# Side-chain replacements in a nanobody against a DUF4143 domain-containing protein

The starting design is a 117-residue nanobody (VHH) modelled against a DUF4143 domain-containing protein from Bacteroidales. All structures and binding changes described here come from computation, not measurement.

Target sequence: MLLENLVAIQLFRIYGHDFDNGRVFFYHDGYEVDFYIPDDELAIQVSCSLRDEETRKRETEALQKLPHRLSCRRRLILTYDEEETISDKHGTIEVLPVWKWLLEVTQ

Starting nanobody: QVQLVESGGGLVQAGGSLRLSCAASGILVKRYIMAWYRQDPGKQRALVARITPLGLIDYDDSVKGRFTISRDNAKNTVHLQMNSLKPEDTAVYYCNAKLGAKGLDYWGQGTQVTVSS

A model of the two together, with the target as the first chain:
Amino acid sequence: MLLENLVAIQLFRIYGHDFDNGRVFFYHDGYEVDFYIPDDELAIQVSCSLRDEETRKRETEALQKLPHRLSCRRRLILTYDEEETISDKHGTIEVLPVWKWLLEVTQ
Amino acid sequence: QVQLVESGGGLVQAGGSLRLSCAASGILVKRYIMAWYRQDPGKQRALVARITPLGLIDYDDSVKGRFTISRDNAKNTVHLQMNSLKPEDTAVYYCNAKLGAKGLDYWGQGTQVTVSS
């Protein structure tokens, strides 16, 4: 899970390495969302690719369930090289290459 | 020791503009939820604008389209550009820093904004 580790490292650089301060969570409650950041109301899935239909369904459905439990203003799927916008009843899910997201967060 | 120092307030005619600045020391503004609050006489402080570490911005509905919050991480400052000012915008404005949902709040001393008719 090299890609997920890269994302985790960047989040810890911003929010600090202390998970107990309530800034970065791993969500596990019937489904999984790799990162939730309450400060930014941001949910992040990390997947190398969404080309596999089961992977796509799992990652997308988790981000569609999460707004029932937690406030979500931005929902991301970070991939190796895929870019897409998925519309649903909660707004949009952004699919971005990790490199593009890293440029956003390191400026 | 954390310190937030506001500046840029003053008296301005309706329709005018002001730019508030908040200089921070003892914290890095890039790691905090930074916000501007206002306080009317006899009322509790109310959120005007906030910006999160990853750039999520919220405004009170009464200031949307007129006010802009921004952050300069290199100078460790936060700004509130206040355009199209109305007499109703008259208040003491406070800079606030919060480290996450459960973190401690830090407050500046406030700067007066007065908008005359």

Numbering runs sequentially along each chain, without an antibody scheme. CDR2 supplies most of the interface. Its T52, P53, L54 and L56 cover a largely helical target patch comprising Y15, D39, D40 and V105, together with nearby E41 and R73. T52 and the L54 backbone hydrogen-bond to target D40, while R50 and D58 form salt bridges with target E41 and R73, respectively. In CDR1, I33 rests on target D39, and the R31 backbone hydrogen-bonds to target R23 despite their like charges. L99 of CDR3 also lies against R23.

Each candidate is built on and compared with the best design so far, called the template.

## 1. P53Q and L56H

The P53Q/L56H variant shows reduced predicted binding. In the template, P53 lies against target Y15, and L56 against target D40, E41 and R73. The candidate has no reliable pose. Both replacements put polar groups at CDR2 packing positions, but their effects cannot be separated.

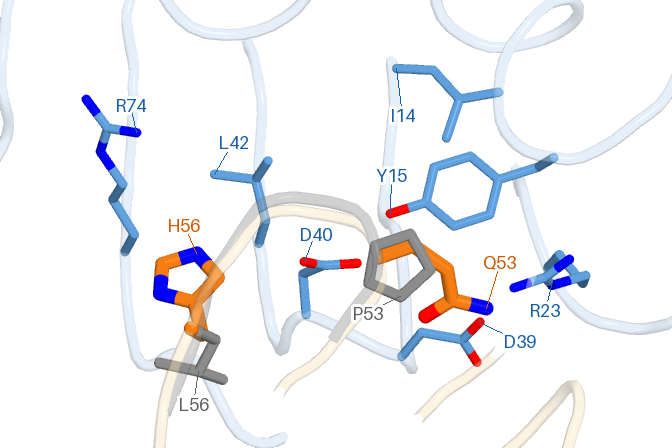
P53Q and L56H overlaid on the template pose near target Y15, D39 and D40, with old side chains gray, new ones orange and target residues blue. In every panel, a dashed line is a polar contact in that particular model; the description keeps to bonds found in a majority of the models.

## 2. K102R

When K102R is introduced, the modelled complex is about as tight as before. Neither residue makes a persistent target contact at this CDR3 position, and the charge is conserved. Binder T52 loses its packing on target D39 without evident cost.

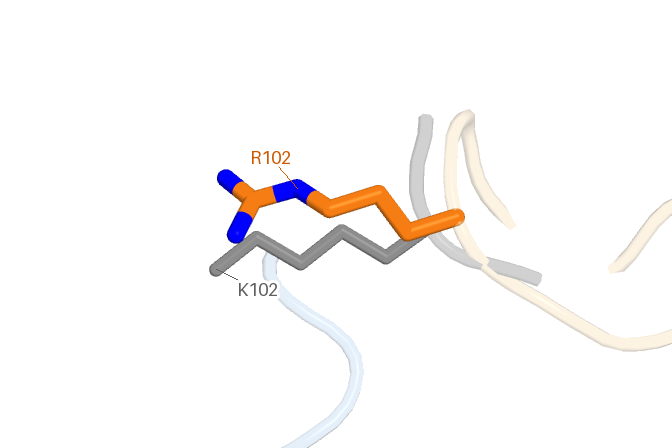
K102R, with no target residue near enough to draw.

## 3. Y32I and L54K

The prediction for Y32I with L54K is a loss in affinity. Y32 of CDR1 only grazes target R23, whereas L54 sits among target Y15, D40 and V105. No dependable pose emerges. A charged lysine plausibly suits that partly nonpolar site poorly, although Y32I may also contribute.

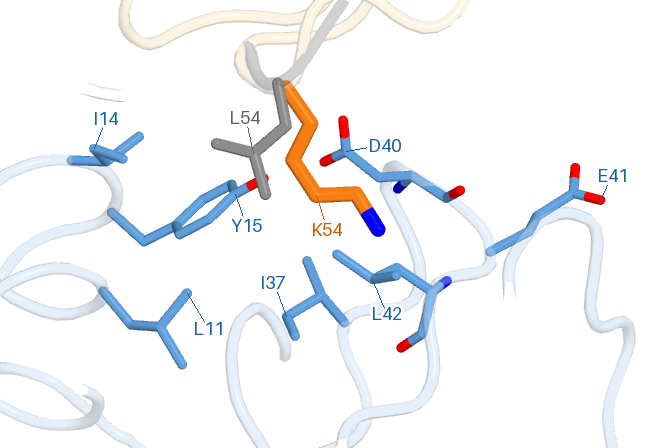
L54K overlaid on the template pose near target I14, Y15 and D40.

## 4. L99A

With L99A in place, predicted binding rises. Leucine packs against target R23, while alanine scarcely reaches it. No new contact explains the gain; a branched nonpolar side chain may simply fit poorly beside this polar target loop. The candidate becomes the template.

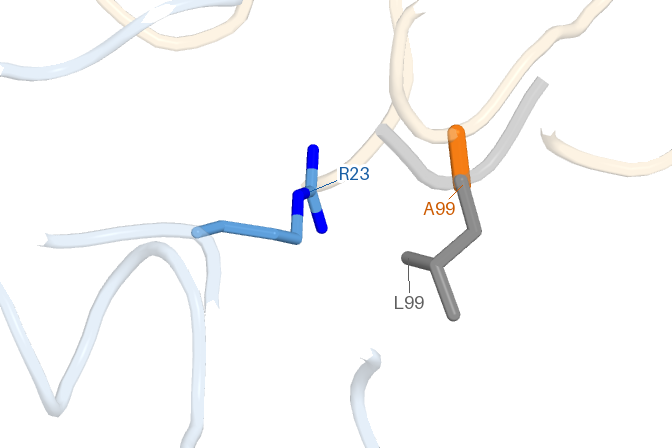
L99A beside target R23.

## 5. P53E

P53E results in greatly weakened predicted binding. The template's proline rests on target Y15, and the glutamate variant cannot be placed with confidence. The replacement probably relaxes the CDR2 turn while bringing negative charge close to target D39 and D40.

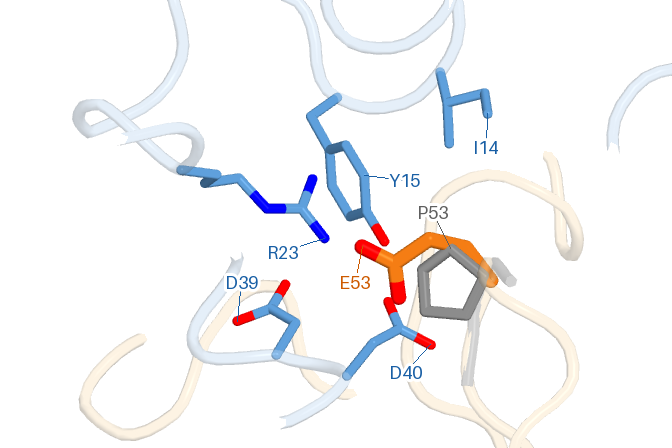
P53E overlaid on the template pose near target Y15, D39 and D40.

## 6. P53H

The P53H variant shows sharply reduced predicted binding, again without a reliable pose. Histidine carries no negative charge, so repulsion cannot be the whole explanation at this position. Every replacement tried here is larger and more polar than proline, suggesting that its compact, rigid ring is what fits against target Y15.

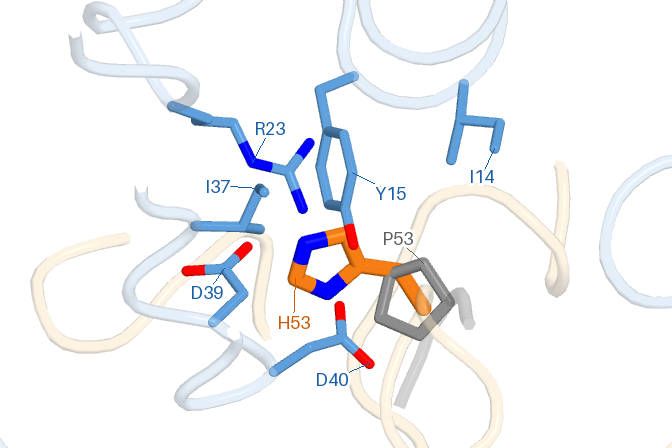
P53H overlaid on the template pose near target Y15, R23 and D40.

## 7. D58N

When D58N is introduced, the modelled complex is much weaker. D58 forms a salt bridge with target R73, and the asparagine variant has no trustworthy pose. Because the two side chains are nearly the same size, the negative charge is probably what matters.

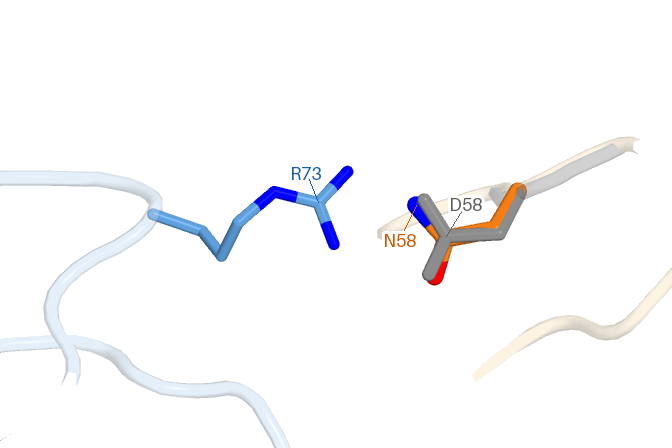
D58N overlaid on the template pose beside target R73.

## 8. L56Y

The prediction for L56Y is a gain in affinity. Like leucine in the current template, tyrosine packs against target D40 and R73, but it also reaches target R74, adding packing and a hydrogen bond. An aromatic ring with a polar tip is well suited to arginine neighbours. Elsewhere, binder A99 settles against target R23, and binder R50 loses its salt bridge with target E41. L56Y joins L99A in the template.

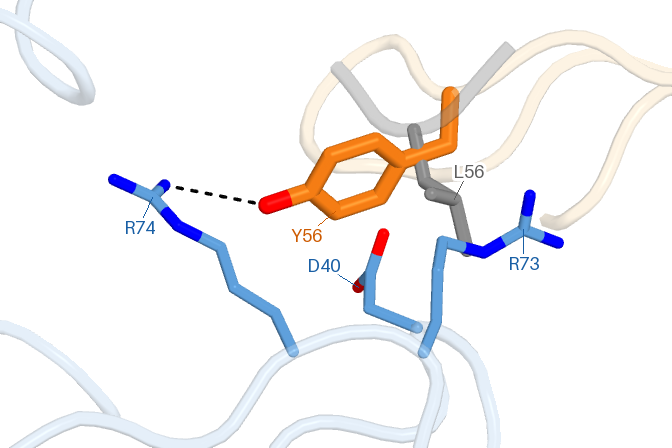
L56Y among target D40, R73 and R74.

## 9. A99N and G100T

With A99N and G100T in place, predicted binding rises markedly. Where alanine lay against target R23, N99 hydrogen-bonds to the backbone of target N21 and G22. T100 retains glycine's backbone hydrogen bond to target D39, adds a side-chain bond to it, and packs on target P38.

CDR1 also engages more closely: R31 meets target Y15, and Y32 both packs against and hydrogen-bonds to target R23. Short polar side chains appear to suit the exposed backbone and carboxylate facing CDR3, although the gain cannot be divided between the replacements. Both are carried forward.

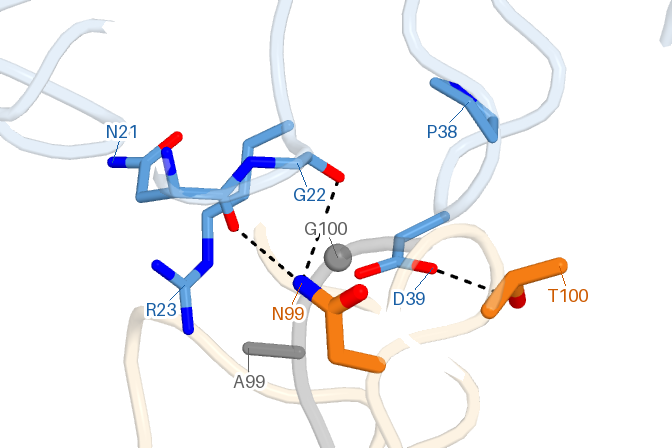
A99N and G100T near target N21, G22, P38 and D39.

## 10. L28A and N99S

L28A with N99S results in weakened predicted binding. Position 28 in CDR1 has no lasting target contact in either form. S99 bonds to target D39 instead of the N21 and G22 backbone. Binder A101 gains contacts with target P38 and D39, but T100 loses its side-chain bond to D39, and Y32 loses its hold on target R23. Serine may be too short to replace asparagine, though an indirect effect of L28A is not excluded.

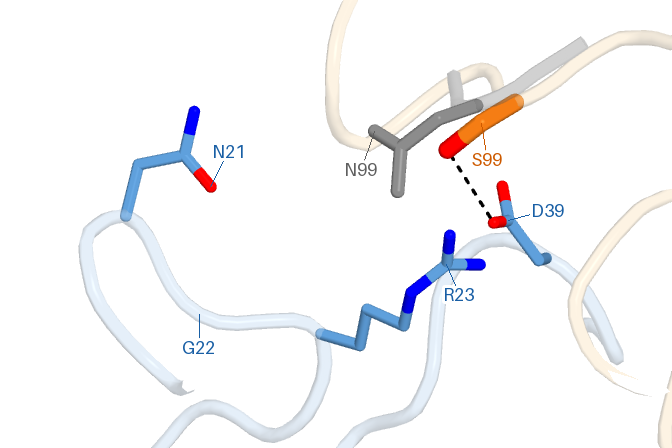
N99S near target N21, G22 and D39.

## 11. R31W

The R31W variant shows reduced predicted binding. Tryptophan keeps arginine's packing on target Y15 and backbone bond to target R23. It adds packing on target G16 and R23 and a hydrogen bond to the target I14 backbone. However, neighbouring binder Y32 no longer packs on R23. That disturbance may outweigh the additions, but the contacts do not settle the cause.

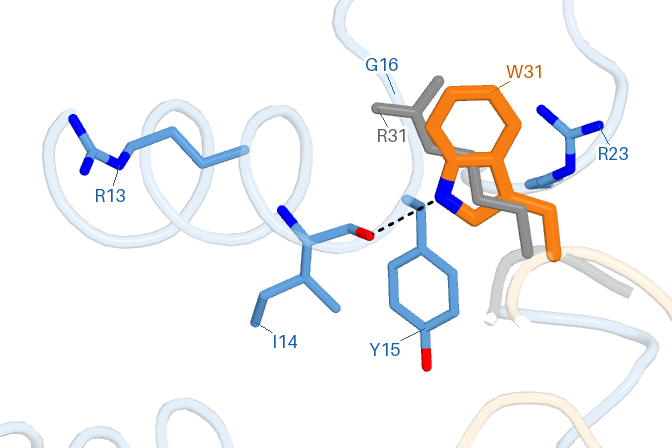
R31W near target I14, Y15, G16 and R23.

## 12. R50H and Y56P

When R50H and Y56P are introduced, the modelled complex is far weaker and its pose uncertain. R50 now merely lies near the like charge of target R73, whereas Y56 engages target D40, R73 and R74. Proline lacks tyrosine's reach and may distort CDR2, making it the likelier cause, though neither replacement is tested alone.

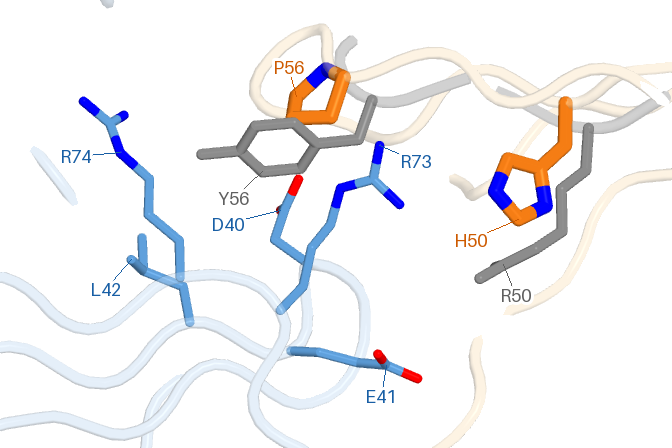
R50H and Y56P near target D40, E41, R73 and R74.

## 13. T52F and D58G

The prediction for T52F with D58G is a large loss in affinity, with no credible pose. Phenylalanine lacks the hydroxyl through which T52 bonds to target D40, and glycine cannot form the salt bridge to target R73. Either could be responsible; D58N already suggests that losing the charge is enough.

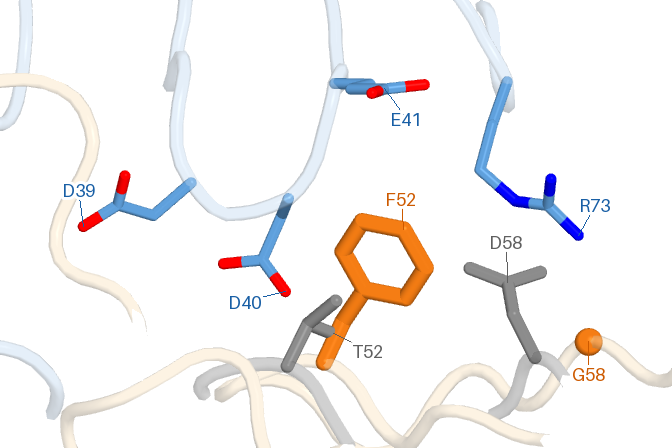
T52F and D58G near target D39, D40 and R73.

## 14. Y56R

With Y56R in place, predicted binding falls steeply, and the candidate cannot be positioned reliably. The tyrosine ring that lies against target D40, R73 and R74 gives way to a positive charge. Repulsion from those arginines probably outweighs any attraction to D40, consistent with uncharged leucine and tyrosine both being accommodated here.

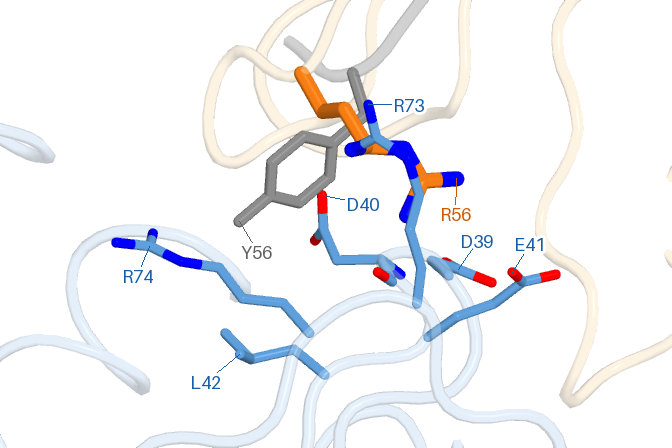
Y56R near target D40, R73 and R74.

## 15. T52H

T52H results in greatly weakened predicted binding. Threonine packs on and hydrogen-bonds to target D40, whereas histidine bonds to the backbone of target D39. Binder Y56 also loses its packing on target R74. As with phenylalanine, a ring seems too bulky for this site, even one able to hydrogen-bond.

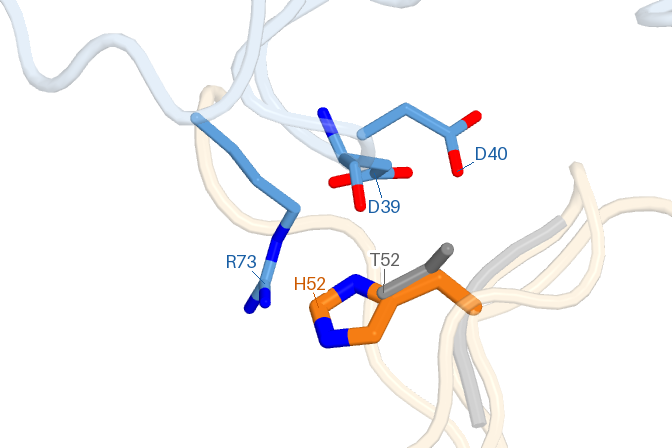
T52H near target D39, D40 and R73.

## 16. R50K

The R50K variant shows essentially unchanged predicted binding. Both side chains leave a positive charge near target R73, and neither forms a salt bridge with target E41 in this setting. Arginine apparently offers nothing here that lysine cannot, and the template is retained.

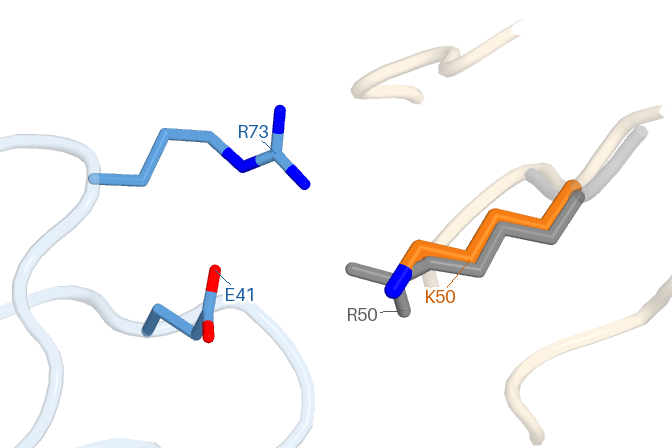
R50K near target E41 and R73.

## 17. I57E

When I57E is introduced, the modelled complex is about as tight as the template's. Isoleucine and glutamate alike only brush target R73. Although this CDR2 position lies between Y56 and D58, its side chain seems poorly placed to make use of a complementary charge.

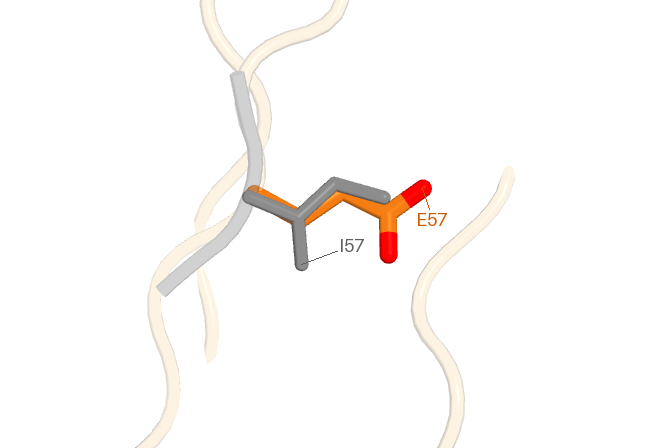
I57E, with no target residue within drawing range.

## 18. R31K

The prediction for R31K is a loss in affinity. Lysine preserves the packing on target Y15 and the backbone bond to target R23, and gains a salt bridge with target D18. Meanwhile, binder N99 loses its bond to the target G22 backbone. As with R31W, a local gain accompanies a loss elsewhere, suggesting that arginine better supports the surrounding interface.

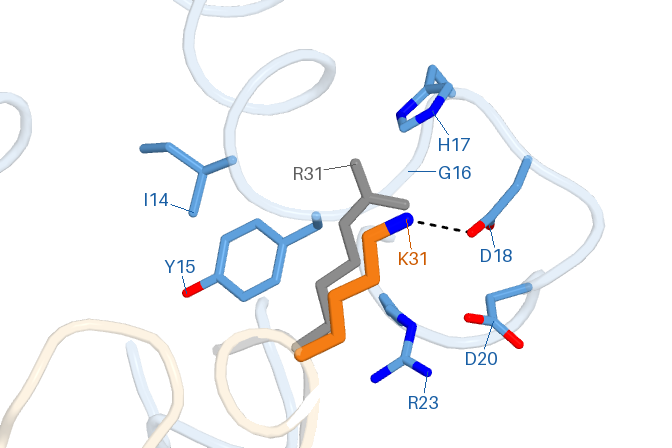
R31K near target Y15, D18 and R23.

## 19. N99D

With N99D in place, predicted binding falls sharply. Asparagine's bonds to the backbone of target N21 and G22 disappear, and aspartate makes only marginal contact with target R23. Binder K102, which in this template touches the same target loop, loses its bond to the D20 backbone and its packing on G22. Binder R31 leaves target Y15, while T52 gains packing on target D39. Aspartate matches asparagine in size but lacks its amide donor, and its charge may be unwelcome near target D20 and D39.

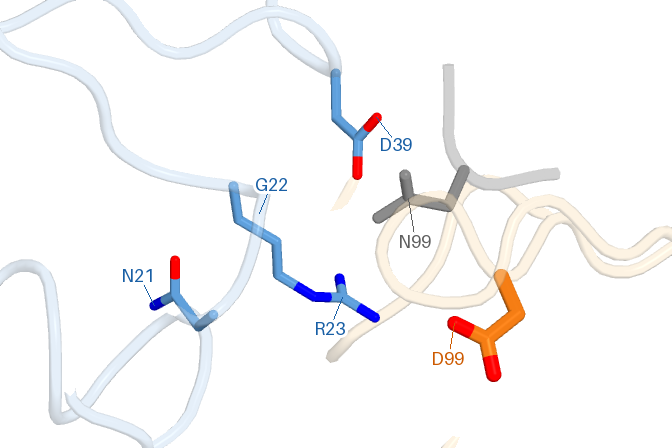
N99D near target N21, G22, R23 and D39.

## The resulting design and the target's preferences

The best design overall is candidate 9, which differs from the start by L56Y, L99N (by way of alanine) and G100T. Its predicted binding is far better than that of the starting design, and its interface is modelled with moderate confidence.

Final nanobody: QVQLVESGGGLVQAGGSLRLSCAASGILVKRYIMAWYRQDPGKQRALVARITPLGYIDYDDSVKGRFTISRDNAKNTVHLQMNSLKPEDTAVYYCNAKNTAKGLDYWGQGTQVTVSS

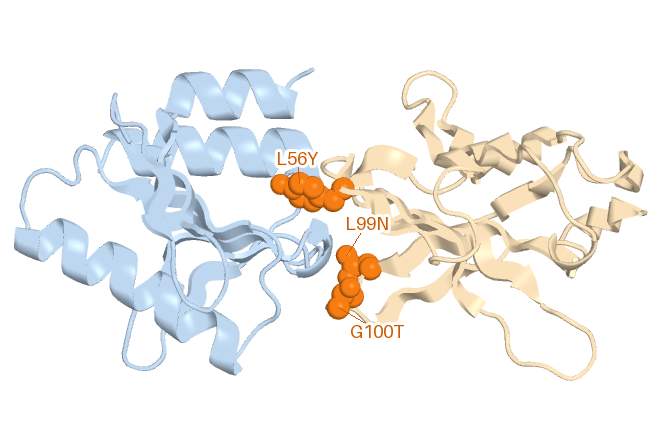
The whole final complex, with the target pale blue, the nanobody pale orange and side chains that differ from the start as orange spheres.

The predictions favor a closely fitted CDR2: a small hydroxyl-bearing residue at 52 for target D40, proline at 53 against target Y15, tyrosine at 56 against target R73 and R74, and a negative charge at 58 for R73. Leucine at 54 also appears worth keeping, although it is replaced only as part of a pair.

In CDR3, they favor asparagine at 99 for the backbone of target N21 and G22, together with threonine at 100 for target P38 and D39. Binder A101 and K102 extend the contact along that target loop. In CDR1, arginine is preferred at 31, beside a Y32 that engages target R23. Positions 50 and 57 tolerate lysine and glutamate, respectively, without predicted benefit.

The predictions argue against rings at 52, larger polar residues at 53, positive charge at 56, loss of charge at 58 and negative charge at 99. They also caution against adding a contact at one position at the expense of those made by other parts of the nanobody.